# A minibinder against L-ornithine N(alpha)-acyltransferase

The target was a bacterial L-ornithine N(alpha)-acyltransferase.

Target sequence: MKLNAQRNRKRWSRSPRAGAIAQGLLMLGSAARQRIPRFGITSRRRPEKIYGRIGSLEVRLAQSWADIRCAQKLRYDVFYNEMSARANFTTQLRGRDEDPYDAICDHLLVVDTSRSQANGRREWGRRKPYVVGTYRVLRQEVAQRKLGFYTQGEYDIAKLIARRPDLRFMELGRSCVLKPYRNKRTVELLWHGLWTYVREHKVDVMLGCASFEGVDPDAHAMALSFLHYYALAPEEWRVRAHDHLFVPMDRLPKEAVDPRAALKAMPPLIKGYLRLGAVVGEGAVIDHQFGTTDVLIVLPVERIDPRYFDHFGAPDEEGCRVGLDRRADGVEKSSRGARATDELTERPQ

Starting binder: MSDLFRFDLFPLEIFLHQKLKKSDEEDRRDIRRLLSAIKEFKKNGESPEELFRFAYQMVASSGNKNSKVLKEIKEFLQEFIDEIDSGSFFIFF

Here is the predicted structure of the unmutated complex.
């Protein structure tokens, strides 16, 4: 079956070129370390920008291939060493989670500056950043000129994008945080960086795949059924997994879904996106390489509770605040959620 | 559930509606009060933490101490409160 939206994008029409794309990205990766303007210190087209700081932690974009390799190593440590992903021999030898999209994405990094000096050499044989958290982001305009979205391989998001030519889409992926840093400070800072990027580039919709661990969807029946019945995107936002990958999410009848059990079985990342206002796509997809059951997350920025904007807007030493605990931080105790979030949540689509 | 989607509150609302169908009149009265409180909190823009703590107090003060349904509701509310107190409510990884 041919997907018309994919064919209308020249970069998309070459599915059989997965090997050529990967090979081209390897060559681009080498040249990119030497010549990519967004990484070029000598270019000055893009001043270094620190999006925020809290304590010794800073959030910024990757500025070089060395930065990207640090993110790839962090992803390897979390996805392969800590979790269930299966590395081939080359990946085990390199100790990095790599794919062709790394060359075309921006990479948000949380860096512990107290350890960057202590742990090694500086940039270009000097100092290496101690990267403790990351998000990989890919804006629509970049994707359309390059490889398309990673998510298109599992879900037909091209149909959604074609229905909303007025909106700017951005893909999120490869989010992870080093285990000792999984705390409020790091999460707040990472999301502050993300919000800064979203505002800077006027992103309207975030989307991406989020995963349950394991390849057996029946092991996640309660959570998947809950998502299908209660968090499925409304028609105007609905996206379906490709037919050949489609796994039904309604593993249980609706009457058998217990919300308490579903939340207990829900991965924290998926719960977090839903709490921000995300909706899910139709069908799950099994990823045999990572050993996961994937679902699509779609998060229109207008649906995000403004308390989260206030919470993530300006973290610093004084701004280490808990968004849902803002009552204690001097924000109005009775009116927090009456604003845009309730209207966005209730707005017809 | 309709167009009133706030996922921080929505699982609790679904849970309460399910319990409402299976409860005697005394417990249904308490559950309807909880659902009304959620509606007011959403209108007023109050934090989910304030609602969960308020709802917990409403259930704990009920005269029907032996209700299995109210016990389950209290336990679910406590789970939300525990997530907020531990900071895990915001952890996305």
């Amino acid at each position: 079956m041919k997907l018309n939206a994919q064919r209308n994008r020249k970069r998309w029409s070459r599915s059989p070129r997965a090997g050529a794309i990967a090979q081209g990205l390897l060559m681009l990766g080498s040249a990119a370390r030497q010549r990519i303007p967004r990484f070029g210190i000598t270019s000055r087209r893009r001043p270094e920008k620190i999006y925020g700081r809290i304590g010794s932690l800073e959030v910024r974009l990757a500025q070089s291939w060395a930065d990207i390799r640090c993110a790839q190593k962090l992803r390897y440590d979390v996805f392969y060493n800590e979790m269930s992903a299966r590395a081939n021999f080359t990946t085990q030898l390199r100790g990095r989670d790599e794919d062709p999209y790394d060359a075309i994405c921006d990479h948000l990094l949380v860096v512990d500056t107290s350890r960057s000096q202590a742990n090694g050499r500086r940039e270009w044989g000097r100092r290496k950043p101690y990267v403790v958290g990351t998000y990989r982001v890919l804006r629509q305009e970049v994707a359309q000129r390059k490889l398309g979205f990673y998510t298109q391989g599992e879900y037909d998001i091209a149909k959604l994008i074609a229905r909303r030519p007025d909106l700017r889409f951005m893909e999120l992926g490869r989010s992870c945080v080093l285990k000792p840093y999984r705390n409020k400070r790091t999460v707040e800072l990472l999301w502050h960086g993300l919000w800064t990027y979203v505002r800077e580039h006027k992103v309207d919709v975030m989307l991406g795949c989020a995963s349950f661990e394991g390849v057996d969807p029946d092991a996640h029946a309660m959570a998947l059924s809950f998502l299908h019945y209660y968090a499925l995107a409304p028609e105007e936002w609905r996206v379906r997994a490709h037919d050949h990958l489609f796994v039904p999410m309604d593993r249980l009848p609706k009457e058998a879904v217990d919300p308490r059990a579903a939340l207990k079985a829900m991965p924290p990342l998926i719960k977090g996106y839903l709490r921000l206002g995300a909706v899910v796509g139709e069908g799950a997809v099994i990823d045999h390489q990572f050993g996961t059951t994937d679902v699509l997350i779609v998060l229109p920025v207008e649906r995000i509770d403004p308390r989260y904007f206030d919470h993530f807007g300006a973290p610093d030493e004084e701004g280490c605040r808990v968004g849902l605990d803002r009552r204690a931080d001097g924000v109005e105790k009775s009116s927090r959620g009456a604003r845009a979030t309730d209207e966005l949540t209730e707005r017809p689509q | 559930m309709s167009d009133l989607f706030r996922f921080d509150l929505f699982p609790l609302e679904i849970f309460l509606h399910q319990k409402l169908k299976k409860s005697d009149e005394e417990d249904r009265r308490d559950i309807r009060r909880l659902l009304s409180a959620i509606k007011e909190f959403k209108k007023n823009g109050e934090s989910p933490e304030e609602l969960f703590r308020f709802a917990y107090q409403m259930v704990a003060s009920s005269g029907n101490k032996n209700s299995k349904v109210l016990k389950e509701i209290k336990e679910f509310l406590q789970e939300f409160i525990d997530e907020i107190d531990s900071g895990s409510f915001f952890i996305f990884f």

All structures and binding changes here reflect a model's prediction of each variant's interface, and none was measured.

## The start of the binder's first helix

The mutant Arg6His/Lys42Glu scored below the starting design. Binder Arg6 had sat near the target's like-charged Arg307, whereas histidine only grazed the target's Val279 and Arg303 in a shifted pose. Position 42 made no lasting contact either way. Removing an apparent repulsion did not help, and the contacts do not explain the loss.

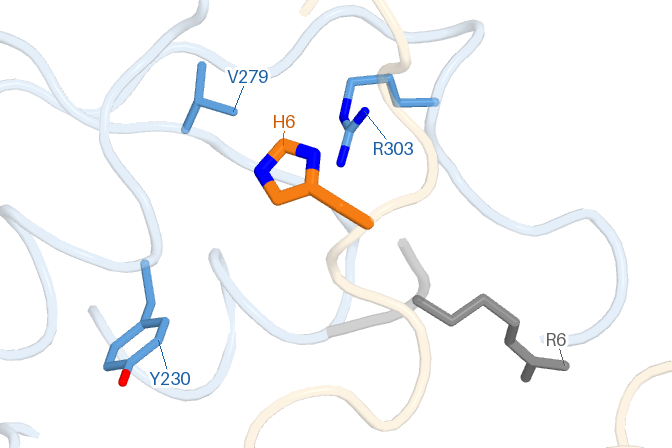
Arg6His near target Tyr230, Val279 and Arg303, with the old binder overlaid on the new pose, the old side chain gray, the new one orange and target residues blue. Here and below, any dashes link polar atoms that lie close in one sampled model; the text counts only contacts that most of the models share.

With Leu4Phe/Gly45Asp, predicted binding was improved. Neither original residue had engaged the target consistently. As the binder shifted, Phe4 in helix 1 settled against the target's Arg275, Leu276 and Tyr308, and Asp45, in a loop, formed a salt bridge with target Arg307. Aromatic packing, charge pairing or both may have helped, and this mutant became the incumbent.

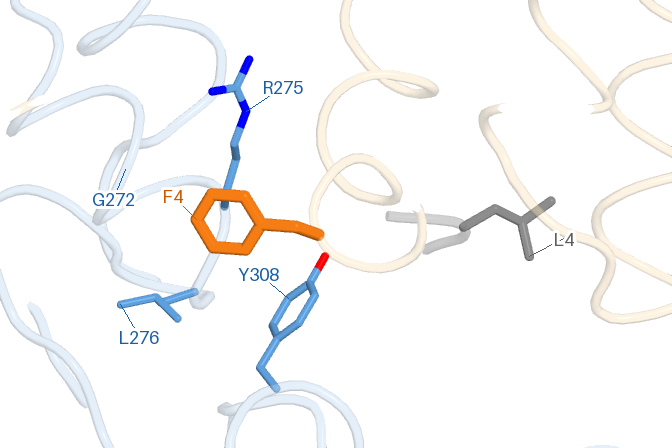
Leu4Phe with target Gly272, Arg275, Leu276 and Tyr308, the old binder overlaid on the new pose.

## Helix 4 and the C-terminal tail

Asp8Ala/Glu83Gln sent computed binding sharply down. Binder Asp8 in helix 1 and Glu83 in helix 4 had both formed salt bridges with the target's Arg275. Alanine hardly reached it, and glutamine offered only a neutral hydrogen bond. Losing both charge partners was a plausible cause, and the incumbent stayed.

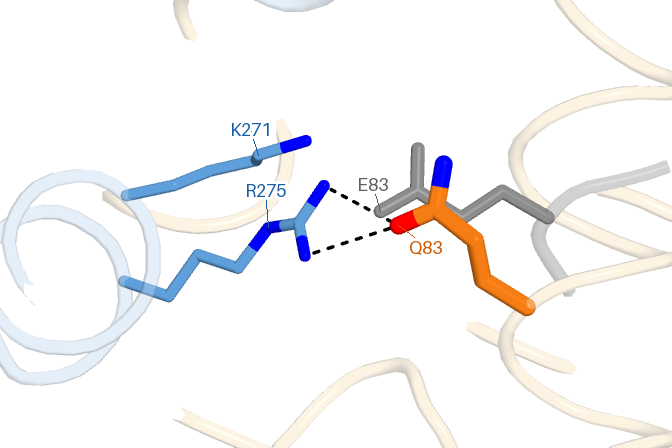
Glu83Gln beside target Lys271 and Arg275.

Phe76Tyr/Phe92Trp left predicted binding essentially unchanged and was not kept. In helix 4, Tyr76 retained phenylalanine's contact with target Arg260 but lost target Leu263. In the tail, Trp92 still lay against the target's Trp191 and Leu269, traded Pro268 for Gly272 and Leu276, and added a backbone hydrogen bond to Leu269. This largely hydrophobic site apparently had room for a bigger ring.

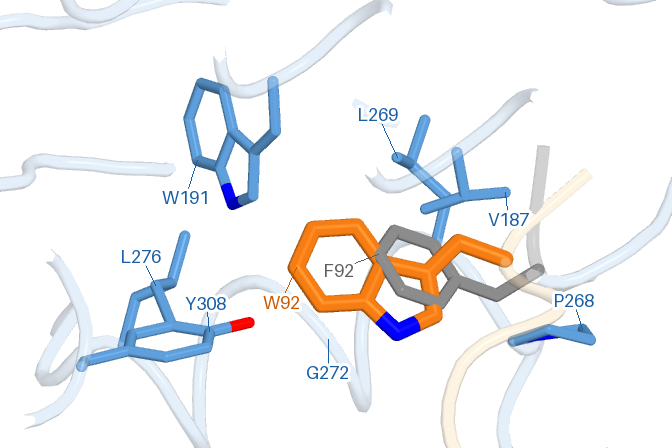
Phe92Trp among target Trp191, Pro268, Leu269, Gly272 and Leu276.

Asp45Gly/Phe90Leu scored below the incumbent. Returning to glycine removed the salt bridge to target Arg307. Binder Phe90 had covered the target's Lys184, Val187, Glu188 and Phe312, of which leucine kept only Phe312. The pose also moved, so the cost could not be assigned to either substitution.

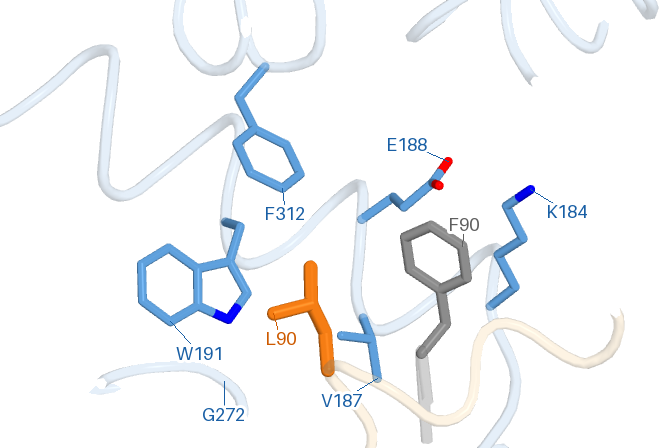
Phe90Leu with target Lys184, Val187, Glu188 and Phe312.

## Polar and aromatic contacts along the binder's helices

Predicted binding was greatly reduced by Phe15Gln/Glu79Trp. Binder Phe15 in helix 1 had rested on the target's Pro259 and Arg260, which glutamine merely brushed. Glu79 in helix 4 had paired with target Arg260 and Lys264, while tryptophan lay against the target's Leu263 and Lys264. New packing seemingly could not make up for the lost ring and salt bridges.

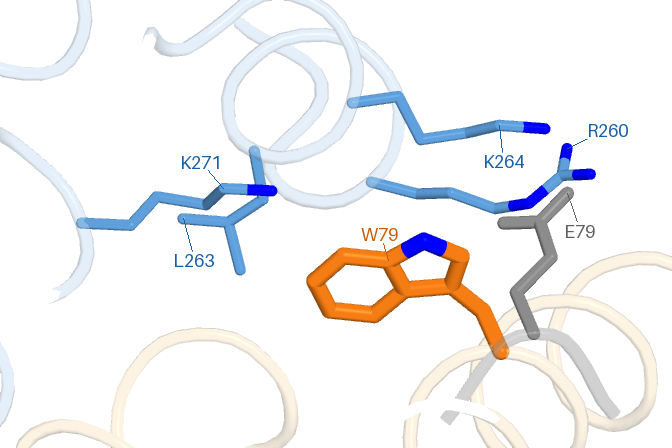
Glu79Trp near target Arg260, Leu263 and Lys264.

Met1Asp/Glu83Gln scored far below the incumbent. Binder Met1 had only skimmed target Lys184, and aspartate found no regular partner. Gln83 again replaced the salt bridge to target Arg275 with a hydrogen bond, and the pose shifted. Two large losses sharing Glu83Gln suggested that this charge mattered, though it was never removed alone.

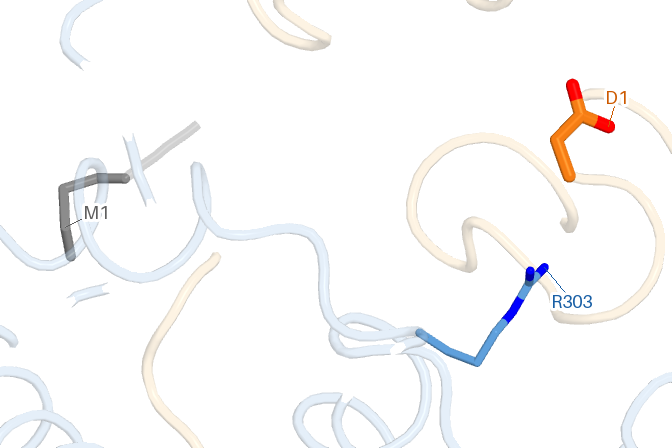
Met1Asp with target Arg303, the old binder overlaid on the new pose.

For Phe4Tyr/Glu75Tyr, computed binding went down steeply. Although only a hydroxyl larger, Tyr4 lost all of phenylalanine's packing on the target's Arg275, Leu276 and Tyr308. In helix 4, Tyr75 gave up a salt bridge to target Arg260 for a glancing contact. The binder moved and its Asp8 lost target Arg275, so the damage reached beyond the substituted sites.

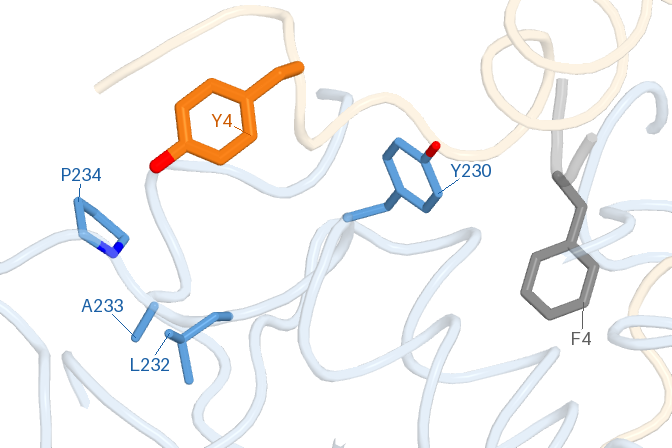
Phe4Tyr with target Tyr230, Leu232, Ala233 and Pro234, the old binder overlaid on the new pose.

Gln18Ile/Asp45Gln also scored well below the incumbent. Binder Gln18 in helix 1 had hydrogen-bonded to the backbone of target Val257. Isoleucine, whose side chain cannot do that, leaned on target Pro259 instead. Neutral Gln45 scarcely met target Arg307. Either lost polar link could have contributed.

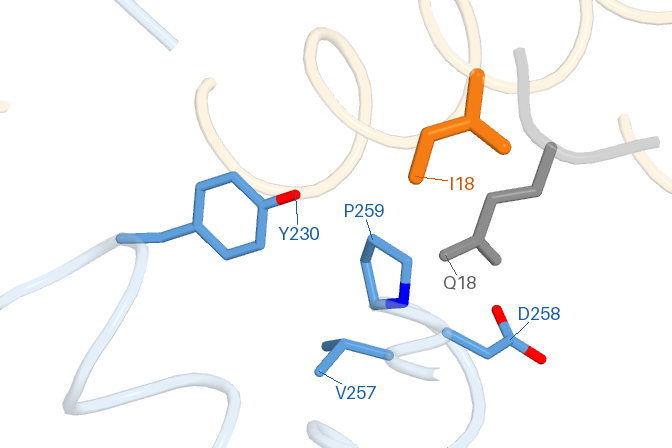
Gln18Ile near target Tyr230, Val257, Asp258 and Pro259.

## The two ends of the binder

Computed binding went up with Asp3Tyr/Phe90Ile. Binder Asp3 had touched target Arg307 and made a backbone hydrogen bond to target Tyr308, whereas Tyr3 packed against both. Ile90 kept the target's Lys184 and Val187, which Leu90 had lost, but released Glu188 and Phe312. In the adjusted pose, binder Phe7 gained target Phe226 and binder Phe93 gained target Leu190. Better packing at either end may have been responsible, and this mutant took over as the incumbent.

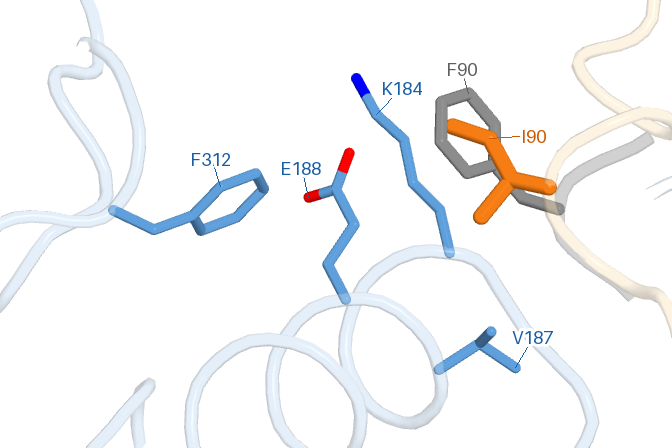
Phe90Ile with target Lys184, Val187, Glu188 and Phe312.

Tyr3Glu/Phe80Leu reduced predicted binding relative to the new incumbent. Glu3 had no stable contact where the tyrosine had met the target's Arg307 and Tyr308. In helix 4, Leu80 barely reached target Leu263, against which phenylalanine had packed. The binder adopted a different pose altogether, making local explanations tentative.

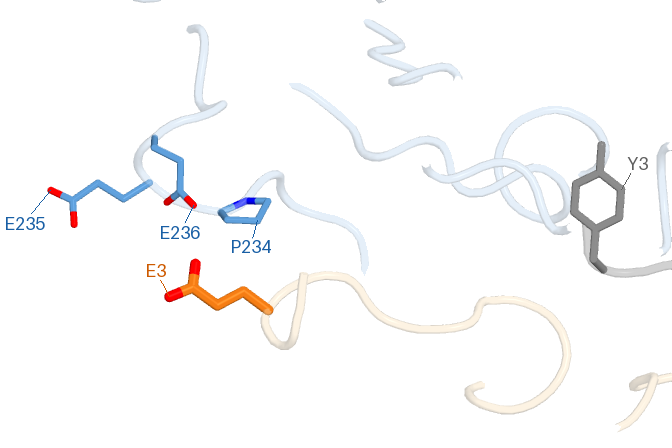
Tyr3Glu with target Pro234, Glu235 and Glu236, the old binder overlaid on the new pose.

Phe80Leu/Phe92Leu scored about level with the incumbent, which remained in place. Leu80 lost contact with target Leu263. Leu92 held the target's Pro268 and Leu269 but gave up Val187, Trp191 and the backbone hydrogen bond to Leu269. Neither ring appeared essential, which hinted that Tyr3Glu had been the costlier substitution in the previous mutant.

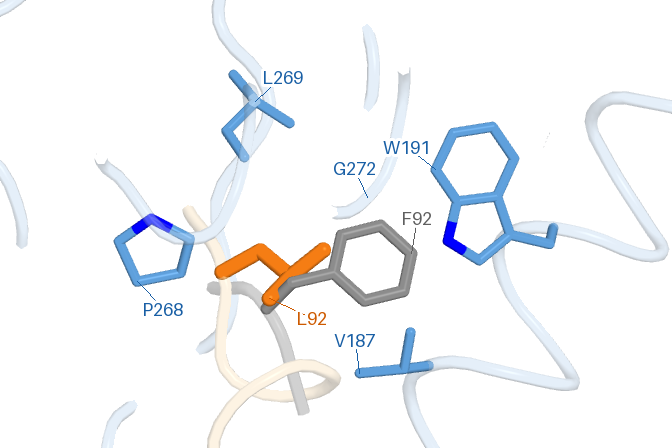
Phe92Leu among target Val187, Trp191, Pro268, Leu269 and Gly272.

## The packing faces of helices 1 and 4

With Phe4Val/Phe80Gln, predicted binding was strongly reduced. Binder Phe4 had rested on target Tyr308, but as the pose shifted, the smaller valine met the target's Arg303 and Ile304. Gln80 left target Leu263 and hydrogen-bonded to target Arg275. That bond apparently did not compensate for disturbing two nonpolar contacts.

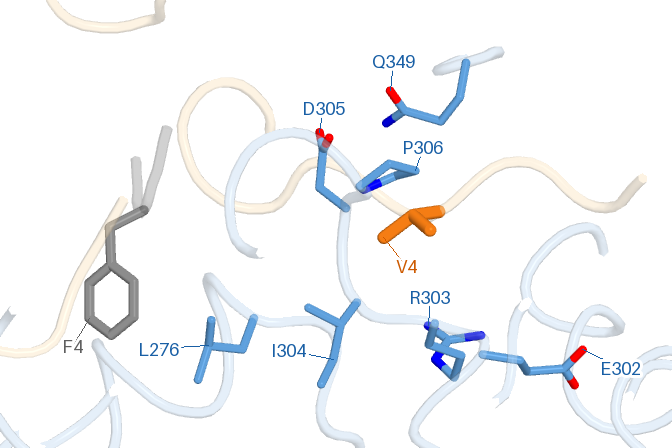
Phe4Val near target Leu276, Arg303 and Ile304, the old binder overlaid on the new pose.

Gln18Ile/Phe80Asn drove computed binding far down. Ile18 again exchanged the hydrogen bond to target Val257 for packing on target Pro259. Asn80 abandoned target Leu263 and only grazed target Arg275. Since leucine had been tolerated at 80, polarity there might have mattered more than size, though Gln18Ile could equally have explained the drop.

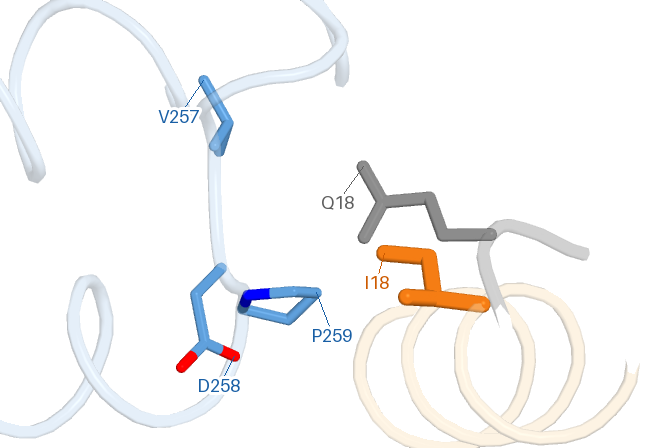
Gln18Ile beside target Val257, Asp258 and Pro259.

Predicted binding was roughly unchanged for Phe15Ser/Phe89Gly, which was not adopted. Ser15 kept contact with target Pro259 but not target Arg260. In the tail, Phe89 had hardly touched target Arg275, while glycine made a backbone hydrogen bond to it. The ring at 15 thus seemed dispensable, pointing toward Glu79Trp as the likelier cause of the earlier Phe15Gln/Glu79Trp loss.

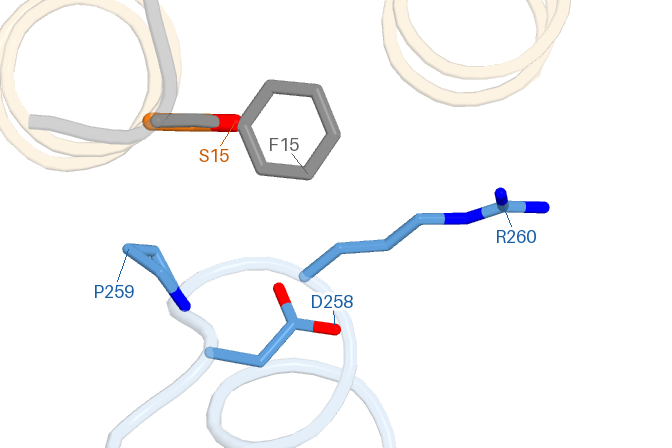
Phe15Ser beside target Asp258, Pro259 and Arg260.

## What the target wants from a binder

The best design carried Asp3Tyr/Leu4Phe/Gly45Asp/Phe90Ile. It scored above the starting binder, and its interface was predicted with confidence.

Final binder: MSYFFRFDLFPLEIFLHQKLKKSDEEDRRDIRRLLSAIKEFKKNDESPEELFRFAYQMVASSGNKNSKVLKEIKEFLQEFIDEIDSGSFIIFF

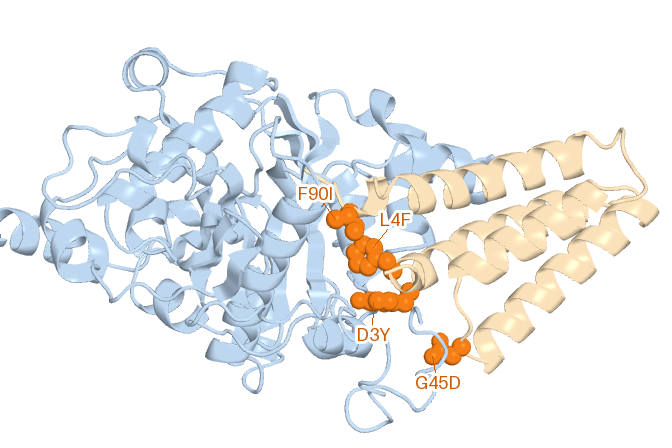
The whole final complex, with the target pale blue, the binder pale orange and side chains that differ from the start as orange spheres.

Because substitutions came in pairs, each positional preference is an inference. The predictions favored acidic binder residues facing the target's basic ones: Asp8 with Arg275, Glu83 with Lys271 and Arg275, Glu75 with Arg260, Glu79 with Arg260 and Lys264, and Asp45 with Arg307. They also favored binder Tyr3 and Phe4 against target Tyr308, and a hydrogen-bonding glutamine at 18 for the backbone of target Val257.

Binder Phe7, Phe10, Pro11 and Ile14 covered the hydrophobic surface around the target's Phe226, Tyr230 and Pro259, and binder Phe93 lay by the target's Val177, Val187 and Leu190, but none was varied. Isoleucine suited binder position 90, while 80 accepted phenylalanine or leucine and 92 took either of those or tryptophan. The rings at 15 and 89 looked optional.

The predictions argued against neutralizing the salt-bridging acids, even for new packing. They also disfavored glutamate at binder position 3, tyrosine or valine at 4, isoleucine at 18 and polar amides at 80.